# Mutations in a minibinder against a bacterial pyridoxamine 5'-phosphate oxidase N-terminal domain-containing protein

The target is a bacterial pyridoxamine 5'-phosphate oxidase N-terminal domain-containing protein.

Target sequence: MEEFKTAMGHLQEKFGNKDNLIGISTIALEPSTDGQPQPDARFVDAYYEDGAFYTVTYATTKKIQQITANPHVALCYVVDSFTATGRGENLGWVKAEKNLELAAKLREIFAEWYQDANNDEDPNTCILKVTLEQGLWNFPHEGRSTAIDFMAKTVVHKG

Starting binder sequence: GEEEREKLLRFLEHRLRKFIEAAKALLGAGLDDAELEALDAAIGGAIQSMHDEELSPEQQATFEEFLPKSRERVRREFQ

Predicted complex (target, then binder):
């Protein structure tokens, strides 16, 4: 528990209160030509808070349709070699009453580009939340890694 | 329209800046011509992939207008 709280503090320090460029992978609606599940992926601007990443997108996009059908996602952040698995959830319209405080925070965090990409009056403008489940933070130049289980609230250090 | 074109260009510039930041954290500078060409192609493709929808013909034309500016900046930043 103490090691988990420390790891969460490090994640907040690293990703908190800024616009993070992350890759997220989802499961495509159609399987591949051999009938197996097919991943799909794209980059998003995301805000990190308390074990989750948030982005503003449109409910009509492939990523939201895919997450609605299968909420399992993976994500990566290339600069510090952080990867994770998690669960995606469409929280709904940015102007829905339950979302007003979060949407205001996201407009602040993404202020440089928010107005250029988003129309808040469109009811399809929604918040995607990705809740982290498993994370791996590699430090290859130090010969070590940290594995985080967000669900069990445990941490394993290697190296 | 012209307003939508300008908004998209500003958004594409934001994305280019984010990818350049990431690449500089990993690569540094002093890349040769082949490396610069590969990096420009990778960044352009990554920016394009952030559009999780089909681009309209107008949006596609704007993206194509942006690509030479992106190439010039990538070469300037990493050469």
């Amino acid at each position: 528990m103490e090691e988990f709280k420390t790891a969460m503090g490090h994640l907040q320090e690293k990703f908190g209160n800024k616009d993070n460029l992350i890759g997220i992978s989802t499961i495509a609606l159609e399987p591949s030509t051999d009938g197996q599940p097919q991943p799909d992926a794209r980059f998003v601007d995301a805000y990190y808070e308390d074990g989750a990443f948030y982005t503003v997108t449109y409910a009509t996009t492939k990523k939201i349709q895919q997450i609605t059908a299968n909420p399992h996602v993976a994500l990566c952040y290339v600069v510090d070699s952080f990867t994770a698995t998690g669960r995606g959830e469409n929280l709904g319209w940015v102007k829905a009453e339950k979302n007003l405080e979060l949407a205001a925070k996201l407009r602040e965090i993404f202020a440089e580009w928010y107005q250029d990409a988003n129309n808040d009056e469109d009811p399809n403008t929604c918040i995607l939340k990705v809740t982290l489940e498993q994370g791996l933070w590699n430090f290859p130049h130090e010969g070590r890694s940290t594995a985080i289980d967000f669900m069990a609230k445990t941490v394993v250090h290697k190296g | 329209g012209e307003e939508e074109r300008e908004k998209l260009l500003r958004f594409l510039e934001h994305r280019l800046r984010k990818f350049i930041e990431a690449a500089k954290a990993l690569l540094g500078a002093g890349l040769d011509d082949a490396e610069l060409e590969a990096l420009d192609a990778a960044i352009g493709g990554a920016i394009q992939s952030m559009h999780d929808e089909e681009l309209s013909p107008e949006q596609q034309a704007t993206f194509e207008e942006f690509l030479p500016k992106s190439r010039e900046r990538v070469r300037r930043e990493f050469q």

Every binding outcome here comes from a prediction of the interface, and the structures too are computed rather than measured.

## F to W at position 11, E to P at position 58

Problem: Are these binder mutations tolerated without loss of predicted affinity?

Solution: Yes, predicted affinity is about unchanged, and the starting design remains the parent sequence. In the binder's first helix, W11 rests against target W113 and A117, as F11 does. Position 58, in the third helix, makes no lasting target contact with either side chain.

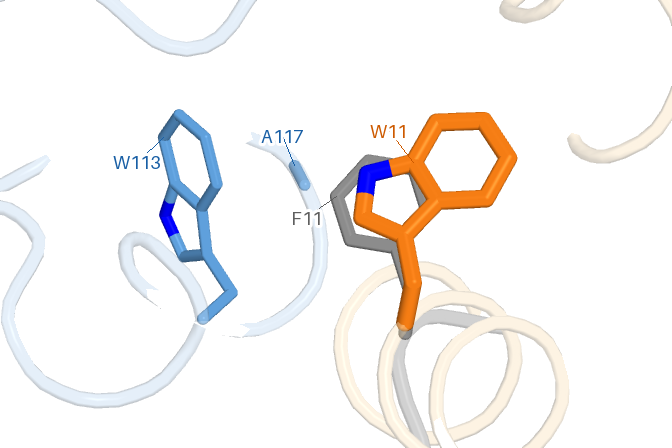
F to W at position 11 beside target W113 and A117, with the old side chain gray, the new one orange and target residues blue. In every panel, a dashed line is a polar contact in that particular model; only those that persist from model to model count as bonds in the text.

## R to E at position 17, L to F at position 26

Problem: What do these mutations do to predicted affinity for the target?

Solution: They leave it about level, and neither is kept. Binder E17 gives up the salt bridge to target E112, while F26 takes over leucine's contact with target V78. The bridge appears dispensable, unless the larger ring offsets its loss.

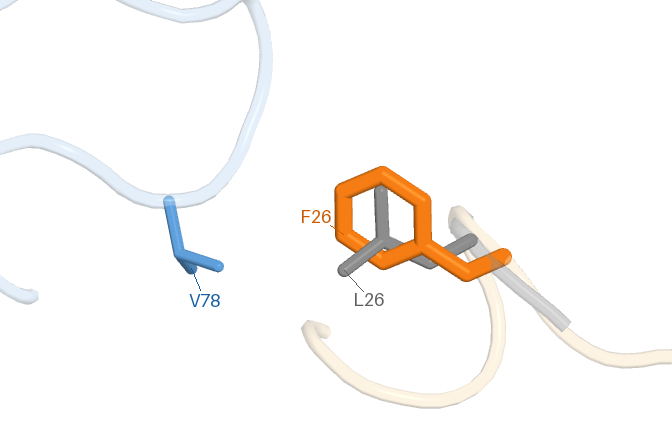
L to F at position 26 beside target V78.

## K to E at position 7, H to W at position 14

Problem: Could this pair of mutations boost binding to the target?

Solution: No, predicted binding drops sharply, and both are discarded. In the parent sequence, K7 lies against target D116, and H14 hydrogen-bonds to target D45 and W113. The mutant cannot be placed reliably on the target, so charge repulsion at position 7 and crowding at 14 remain guesses.

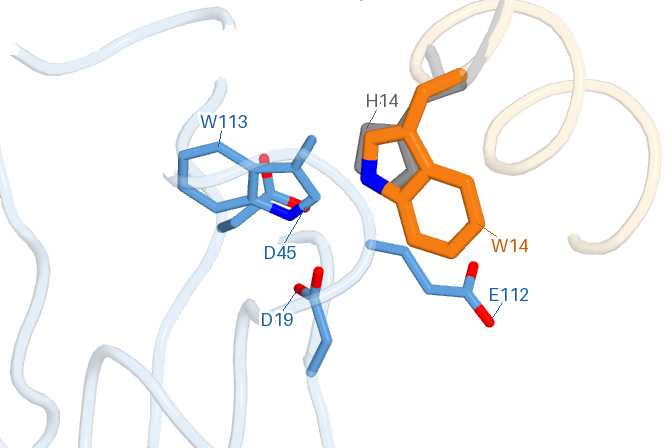
H to W at position 14 among target D19, D45, E112 and W113.

## K to L at position 7, R to E at position 15, F to H at position 19

Problem: Does this mutant retain, exceed or fall short of the predicted binding of the parent sequence?

Solution: It falls far short and is dropped. The mutations alter binder contacts with target D116, D45 and the hydrophobic pair L21 and F43, respectively, and no dependable bound arrangement emerges. An acid facing D45 or a polar ring on that hydrophobic patch could each be costly.

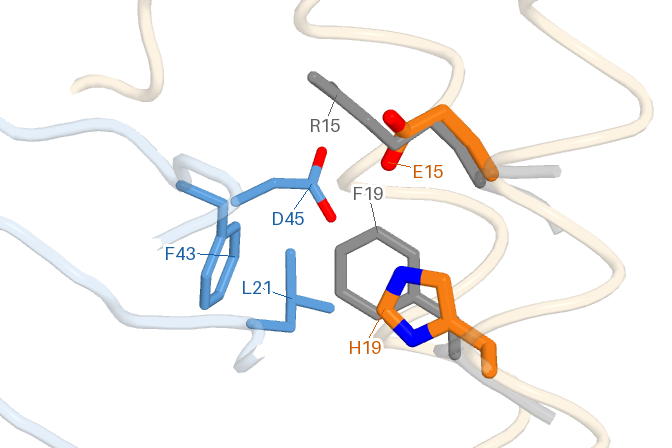
F to H at position 19 and R to E at position 15, with target L21, F43 and D45.

## F to W at position 11, R to Q at position 15

Problem: Is this mutant going to bind the target worse?

Solution: No, it is predicted to bind better and becomes the parent sequence. Binder W11 still meets target W113 and A117, while Q15 trades the salt bridge to target D45 for a hydrogen bond. Binder K18 gains salt bridges to target D19 and D45, and binder H14 loses its hydrogen bonds to target D45 and W113. The earlier level result with W11 suggests that Q15 contributes, but neither mutation is tested alone.

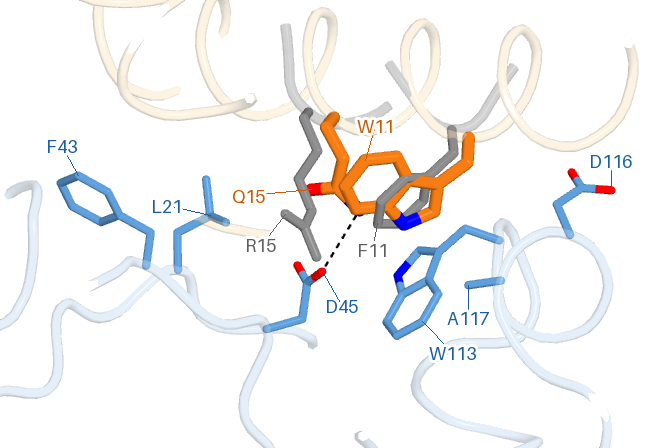
F to W at position 11 and R to Q at position 15, with target residues including D45, W113 and A117.

## H to F at position 51

Problem: Is H to F at position 51 tolerated without loss of affinity?

Solution: Yes, predicted affinity even improves, and F51 is carried forward. The gain belongs to this single mutation in the binder's second helix. Both rings only graze target T61, so the contacts do not explain it.

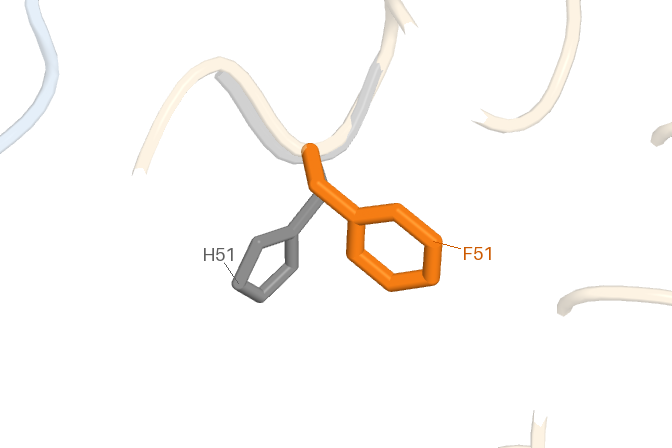
H to F at position 51, with no target residue near enough to be drawn.

## F to L at position 19, S to D at position 49

Problem: What does this pair do to predicted affinity?

Solution: It lowers it greatly, so the parent sequence stands. Binder L19 reaches target L21 but no longer F43. Binder S49 lies against target R42 and hydrogen-bonds to the F43 backbone, whereas D49 merely brushes R42 despite their opposite charges. Losing both holds on F43 plausibly explains the drop.

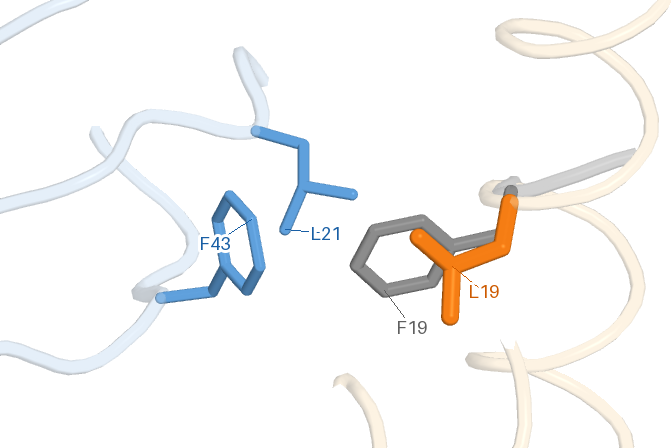
F to L at position 19 beside target L21 and F43.

## K to D at position 7, K to E at position 18

Problem: Could these charge reversals strengthen binding?

Solution: No, modelled binding is far weaker, and neither is kept. Binder D7 puts a negative charge beside target D116. Binder E18 does the same beside target D19 and forfeits lysine's salt bridges to target D19 and D45. Repulsion from this acidic surface is the likely cause.

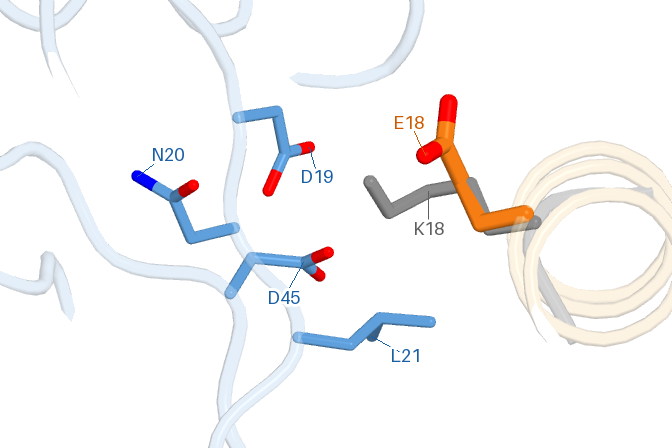
K to E at position 18 among target D19, N20, L21 and D45.

## A to G at position 46, E to Q at position 53

Problem: Does this mutant retain, exceed or fall short of the parent sequence's predicted binding?

Solution: It exceeds it, and both mutations are kept. Lacking a methyl group, binder G46 has little contact with target F43. In the binder's loop, Q53 preserves the hydrogen bond to target T60 and the contact with T61. Binder A25 also settles against target V79. That contact or the removed charge might help, but the cause is unresolved.

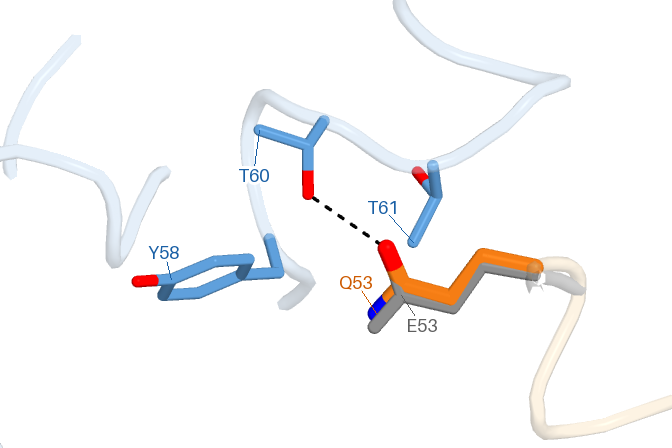
E to Q at position 53 beside target Y58, T60 and T61.

## F to L at position 19, Q to G at position 53

Problem: Is this mutant expected to bind the target worse?

Solution: Yes, far worse, and it is set aside. Binder L19 again misses target F43. With no side chain, binder G53 lets go of target T60 and T61 and only skims K62. The contact between binder A25 and target V79 also disappears. Either mutation could account for the loss.

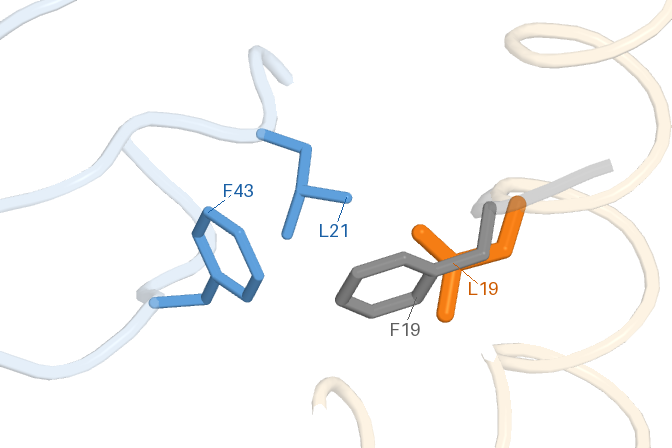
F to L at position 19 with target L21 and F43.

## Q to R at position 15, S to K at position 49

Problem: Are these mutations tolerated without loss of affinity?

Solution: No, much predicted affinity is lost, and the parent sequence stays. Binder R15 recovers its salt bridge to target D45, but binder K18 loses its bridges to target D19 and D45. Binder K49 touches target F43 without serine's hydrogen bond to the backbone, and its charge may sit poorly near target R42.

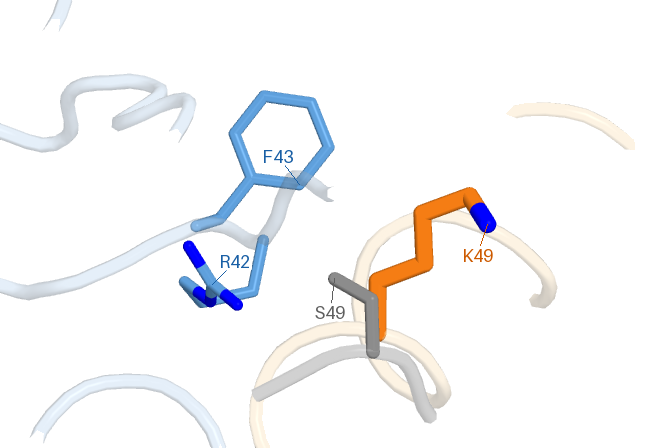
S to K at position 49 beside target R42 and F43.

## A to V at position 25, M to F at position 50, F to Y at position 51

Problem: What do these three mutations do to predicted affinity?

Solution: They lower it sharply, and none is kept. Binder V25 still meets target V79, and binder Y51 still grazes target T61. Binder F50 keeps methionine's contacts with target L21, F43 and V44 and adds D45. These contacts do not explain the drop, though a rigid ring may fit less well than flexible methionine.

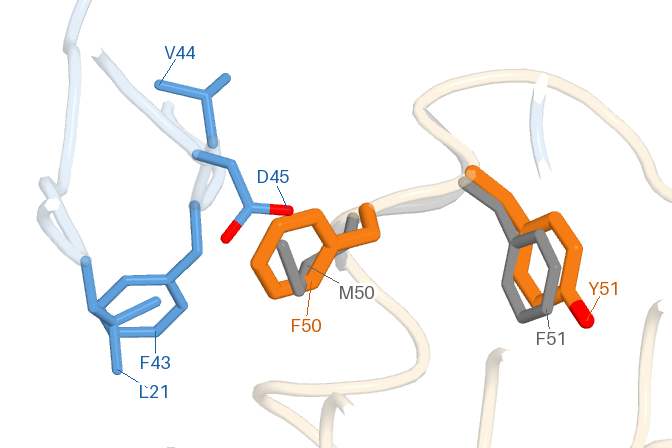
M to F at position 50 and F to Y at position 51, with target L21, F43, V44 and D45.

## R to I at position 10, F to Q at position 19, D to L at position 52

Problem: Could these mutations boost binding?

Solution: No, predicted binding falls steeply, and the mutant is discarded. In the parent sequence, R10 pairs with target D116 and F19 covers target L21 and F43. Binder D52 forms salt bridges with target R42 and K63 and hydrogen-bonds to the backbone of K62 and K63, which a leucine side chain cannot do. With no trustworthy model of the mutant complex, all three mutations are suspects.

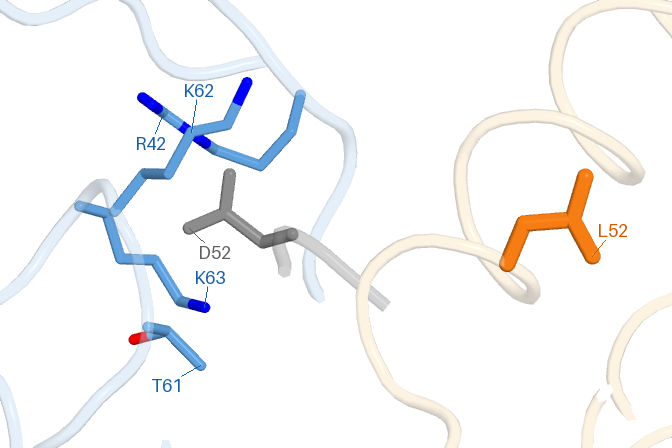
D to L at position 52, with the mutant laid onto the parent sequence's pose beside target R42, T61, K62 and K63.

## K to H at position 18

Problem: Does K to H at position 18 leave predicted binding above, below or level with that of the parent sequence?

Solution: About level, and K18 stays. Binder H18 keeps the hydrogen bond to the target D19 backbone, touches target D19, N20 and L21, and hydrogen-bonds to target D45. These contacts seem able to stand in for lysine's salt bridges.

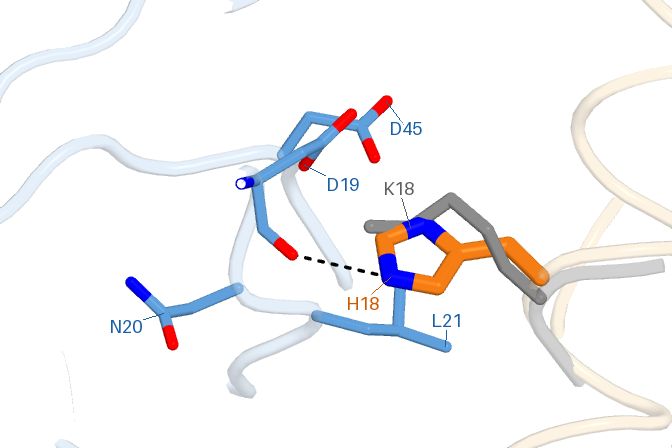
K to H at position 18 among target D19, N20, L21 and D45.

## K to R at position 18, F to L at position 19, A to Y at position 22

Problem: Is this mutant going to bind the target worse?

Solution: Yes, it is predicted to bind far worse and is dropped. Binder R18 preserves the salt bridges to target D19 and D45, and binder Y22 reaches target L21 and V79. However, binder L19 loses target F43 and scarcely meets L21, while binder A25 leaves V79. The leucine is a recurring suspect, although the bulky tyrosine might also displace its neighbours.

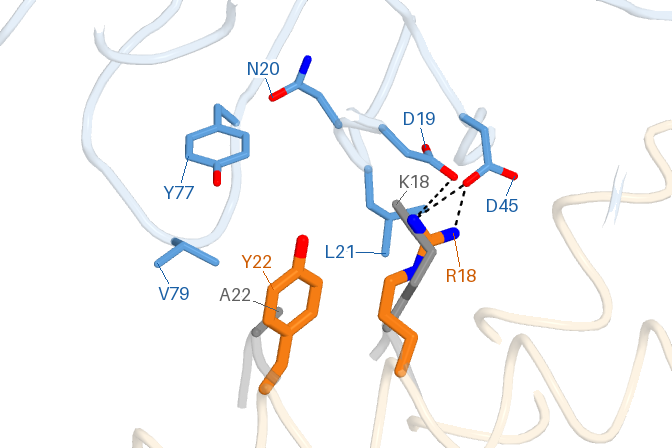
K to R at position 18 and A to Y at position 22, with target residues including D19, L21, D45 and V79.

## Q to A at position 15, M to I at position 50, D to N at position 52

Problem: Are these mutations tolerated without loss of affinity?

Solution: No, predicted affinity is much lower, and none is kept. The mutant's placement is uncertain, so any explanation is tentative. Binder A15 lacks the amide that bonds to target D45, I50 brings a branched shape to the hydrophobic patch, and N52 lacks the charge that pairs with target R42 and K63.

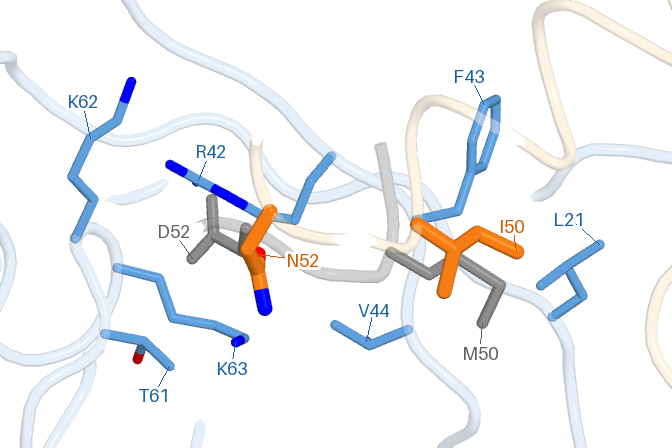
D to N at position 52 and M to I at position 50, with target residues including L21, R42, F43 and K63.

## W to F at position 11, S to L at position 49

Problem: What does this pair do to predicted affinity for the target?

Solution: It lowers it greatly, leaving the parent sequence in place. Binder F11 keeps the contacts with target W113 and A117. Binder L49 leans on target F43 but loses serine's hydrogen bond and its contact with target R42. Since F11 and W11 fare similarly in the first mutant, position 49 is the likelier cause.

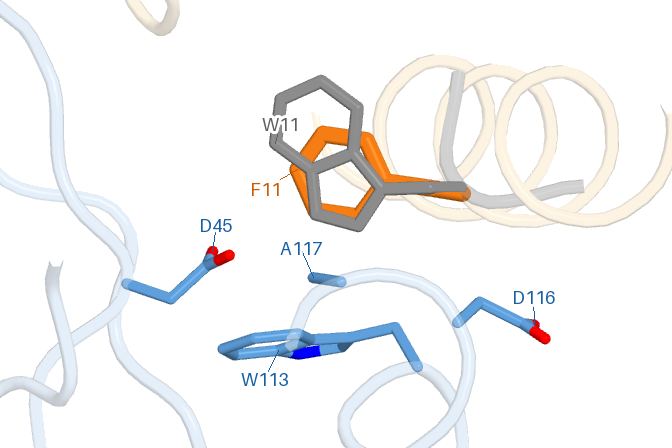
W to F at position 11 among target D45, W113, D116 and A117.

## R to E at position 10

Problem: Could R to E at position 10 strengthen binding?

Solution: No, it is predicted to reduce binding and is not kept. Binder R10 forms a salt bridge with target D116, whereas E10 hardly reaches it. Binder K18 also loses its bridge to target D45. This lone mutation suggests that charge complementarity near D116 matters.

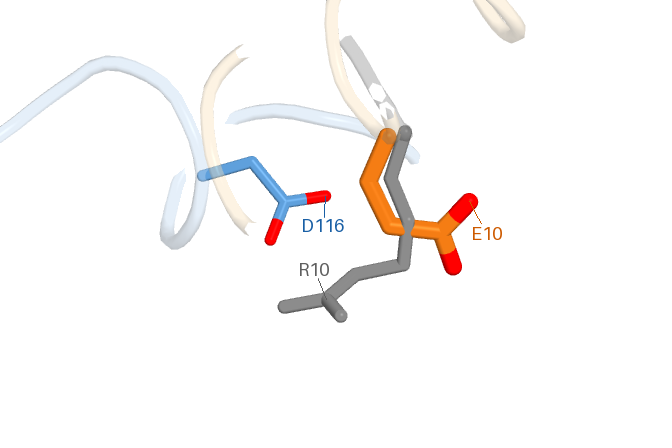
R to E at position 10 beside target D116.

## H to F at position 14, D to Y at position 40, E to P at position 54

Problem: Does this mutant retain, exceed or fall short of the predicted binding of the parent sequence?

Solution: It exceeds it and becomes the parent sequence. Binder F14 lies against target E112 and W113, as histidine does, and its less polar ring may suit the tryptophan better. Binder Y40 and P54 make no lasting target contact but could act indirectly, so no single mutation earns the credit. The gain comes even though binder K18 loses its salt bridges.

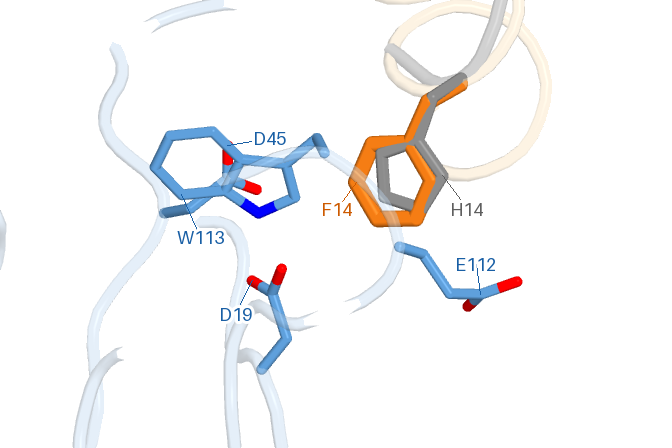
H to F at position 14 among target D19, D45, E112 and W113.

## What this target wants from a binder

The best design overall: GEEEREKLLRWLEFQLRKFIEAAKALLGAGLDDAELEALYAAIGGGIQSMFDQPLSPEQQATFEEFLPKSRERVRREFQ

It carries W11, F14, Q15, Y40, G46, F51, Q53 and P54. Its interface is modelled with confidence, and it is predicted to bind far better than the starting design.

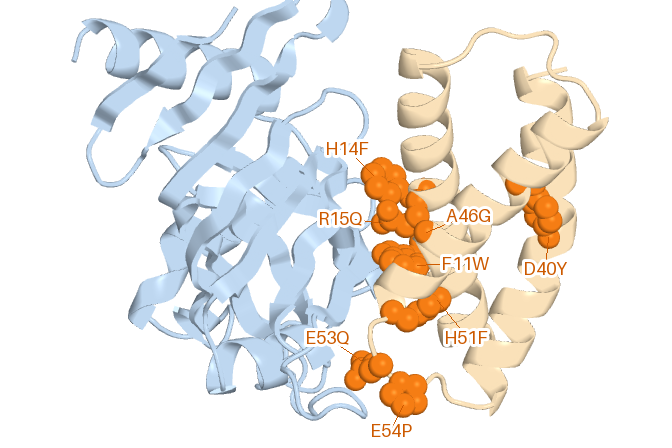
The whole final complex, with the target pale blue, the binder pale orange and side chains that differ from the start as orange spheres.

The predictions favor binder F19 and M50 on the hydrophobic patch around target L21 and F43, with a small polar S49 bonding to the F43 backbone. In the binder's loop, they favor acidic D52 against target R42 and K63, and polar Q53 beside target T60. Binder F51 helps for reasons the contacts do not reveal.

Along the binder's first helix, they favor aromatic W11 and F14 against target W113, basic K7 and R10 near target D116, and neutral Q15 at target D45. Binder position 18 accepts lysine or histidine.

The predictions argue against an acid at binder position 10. Acids at 7, 15 or 18, tryptophan at 14, and replacements of binder F19, S49, M50 or D52 also look worth avoiding, although that evidence comes only from combined mutations.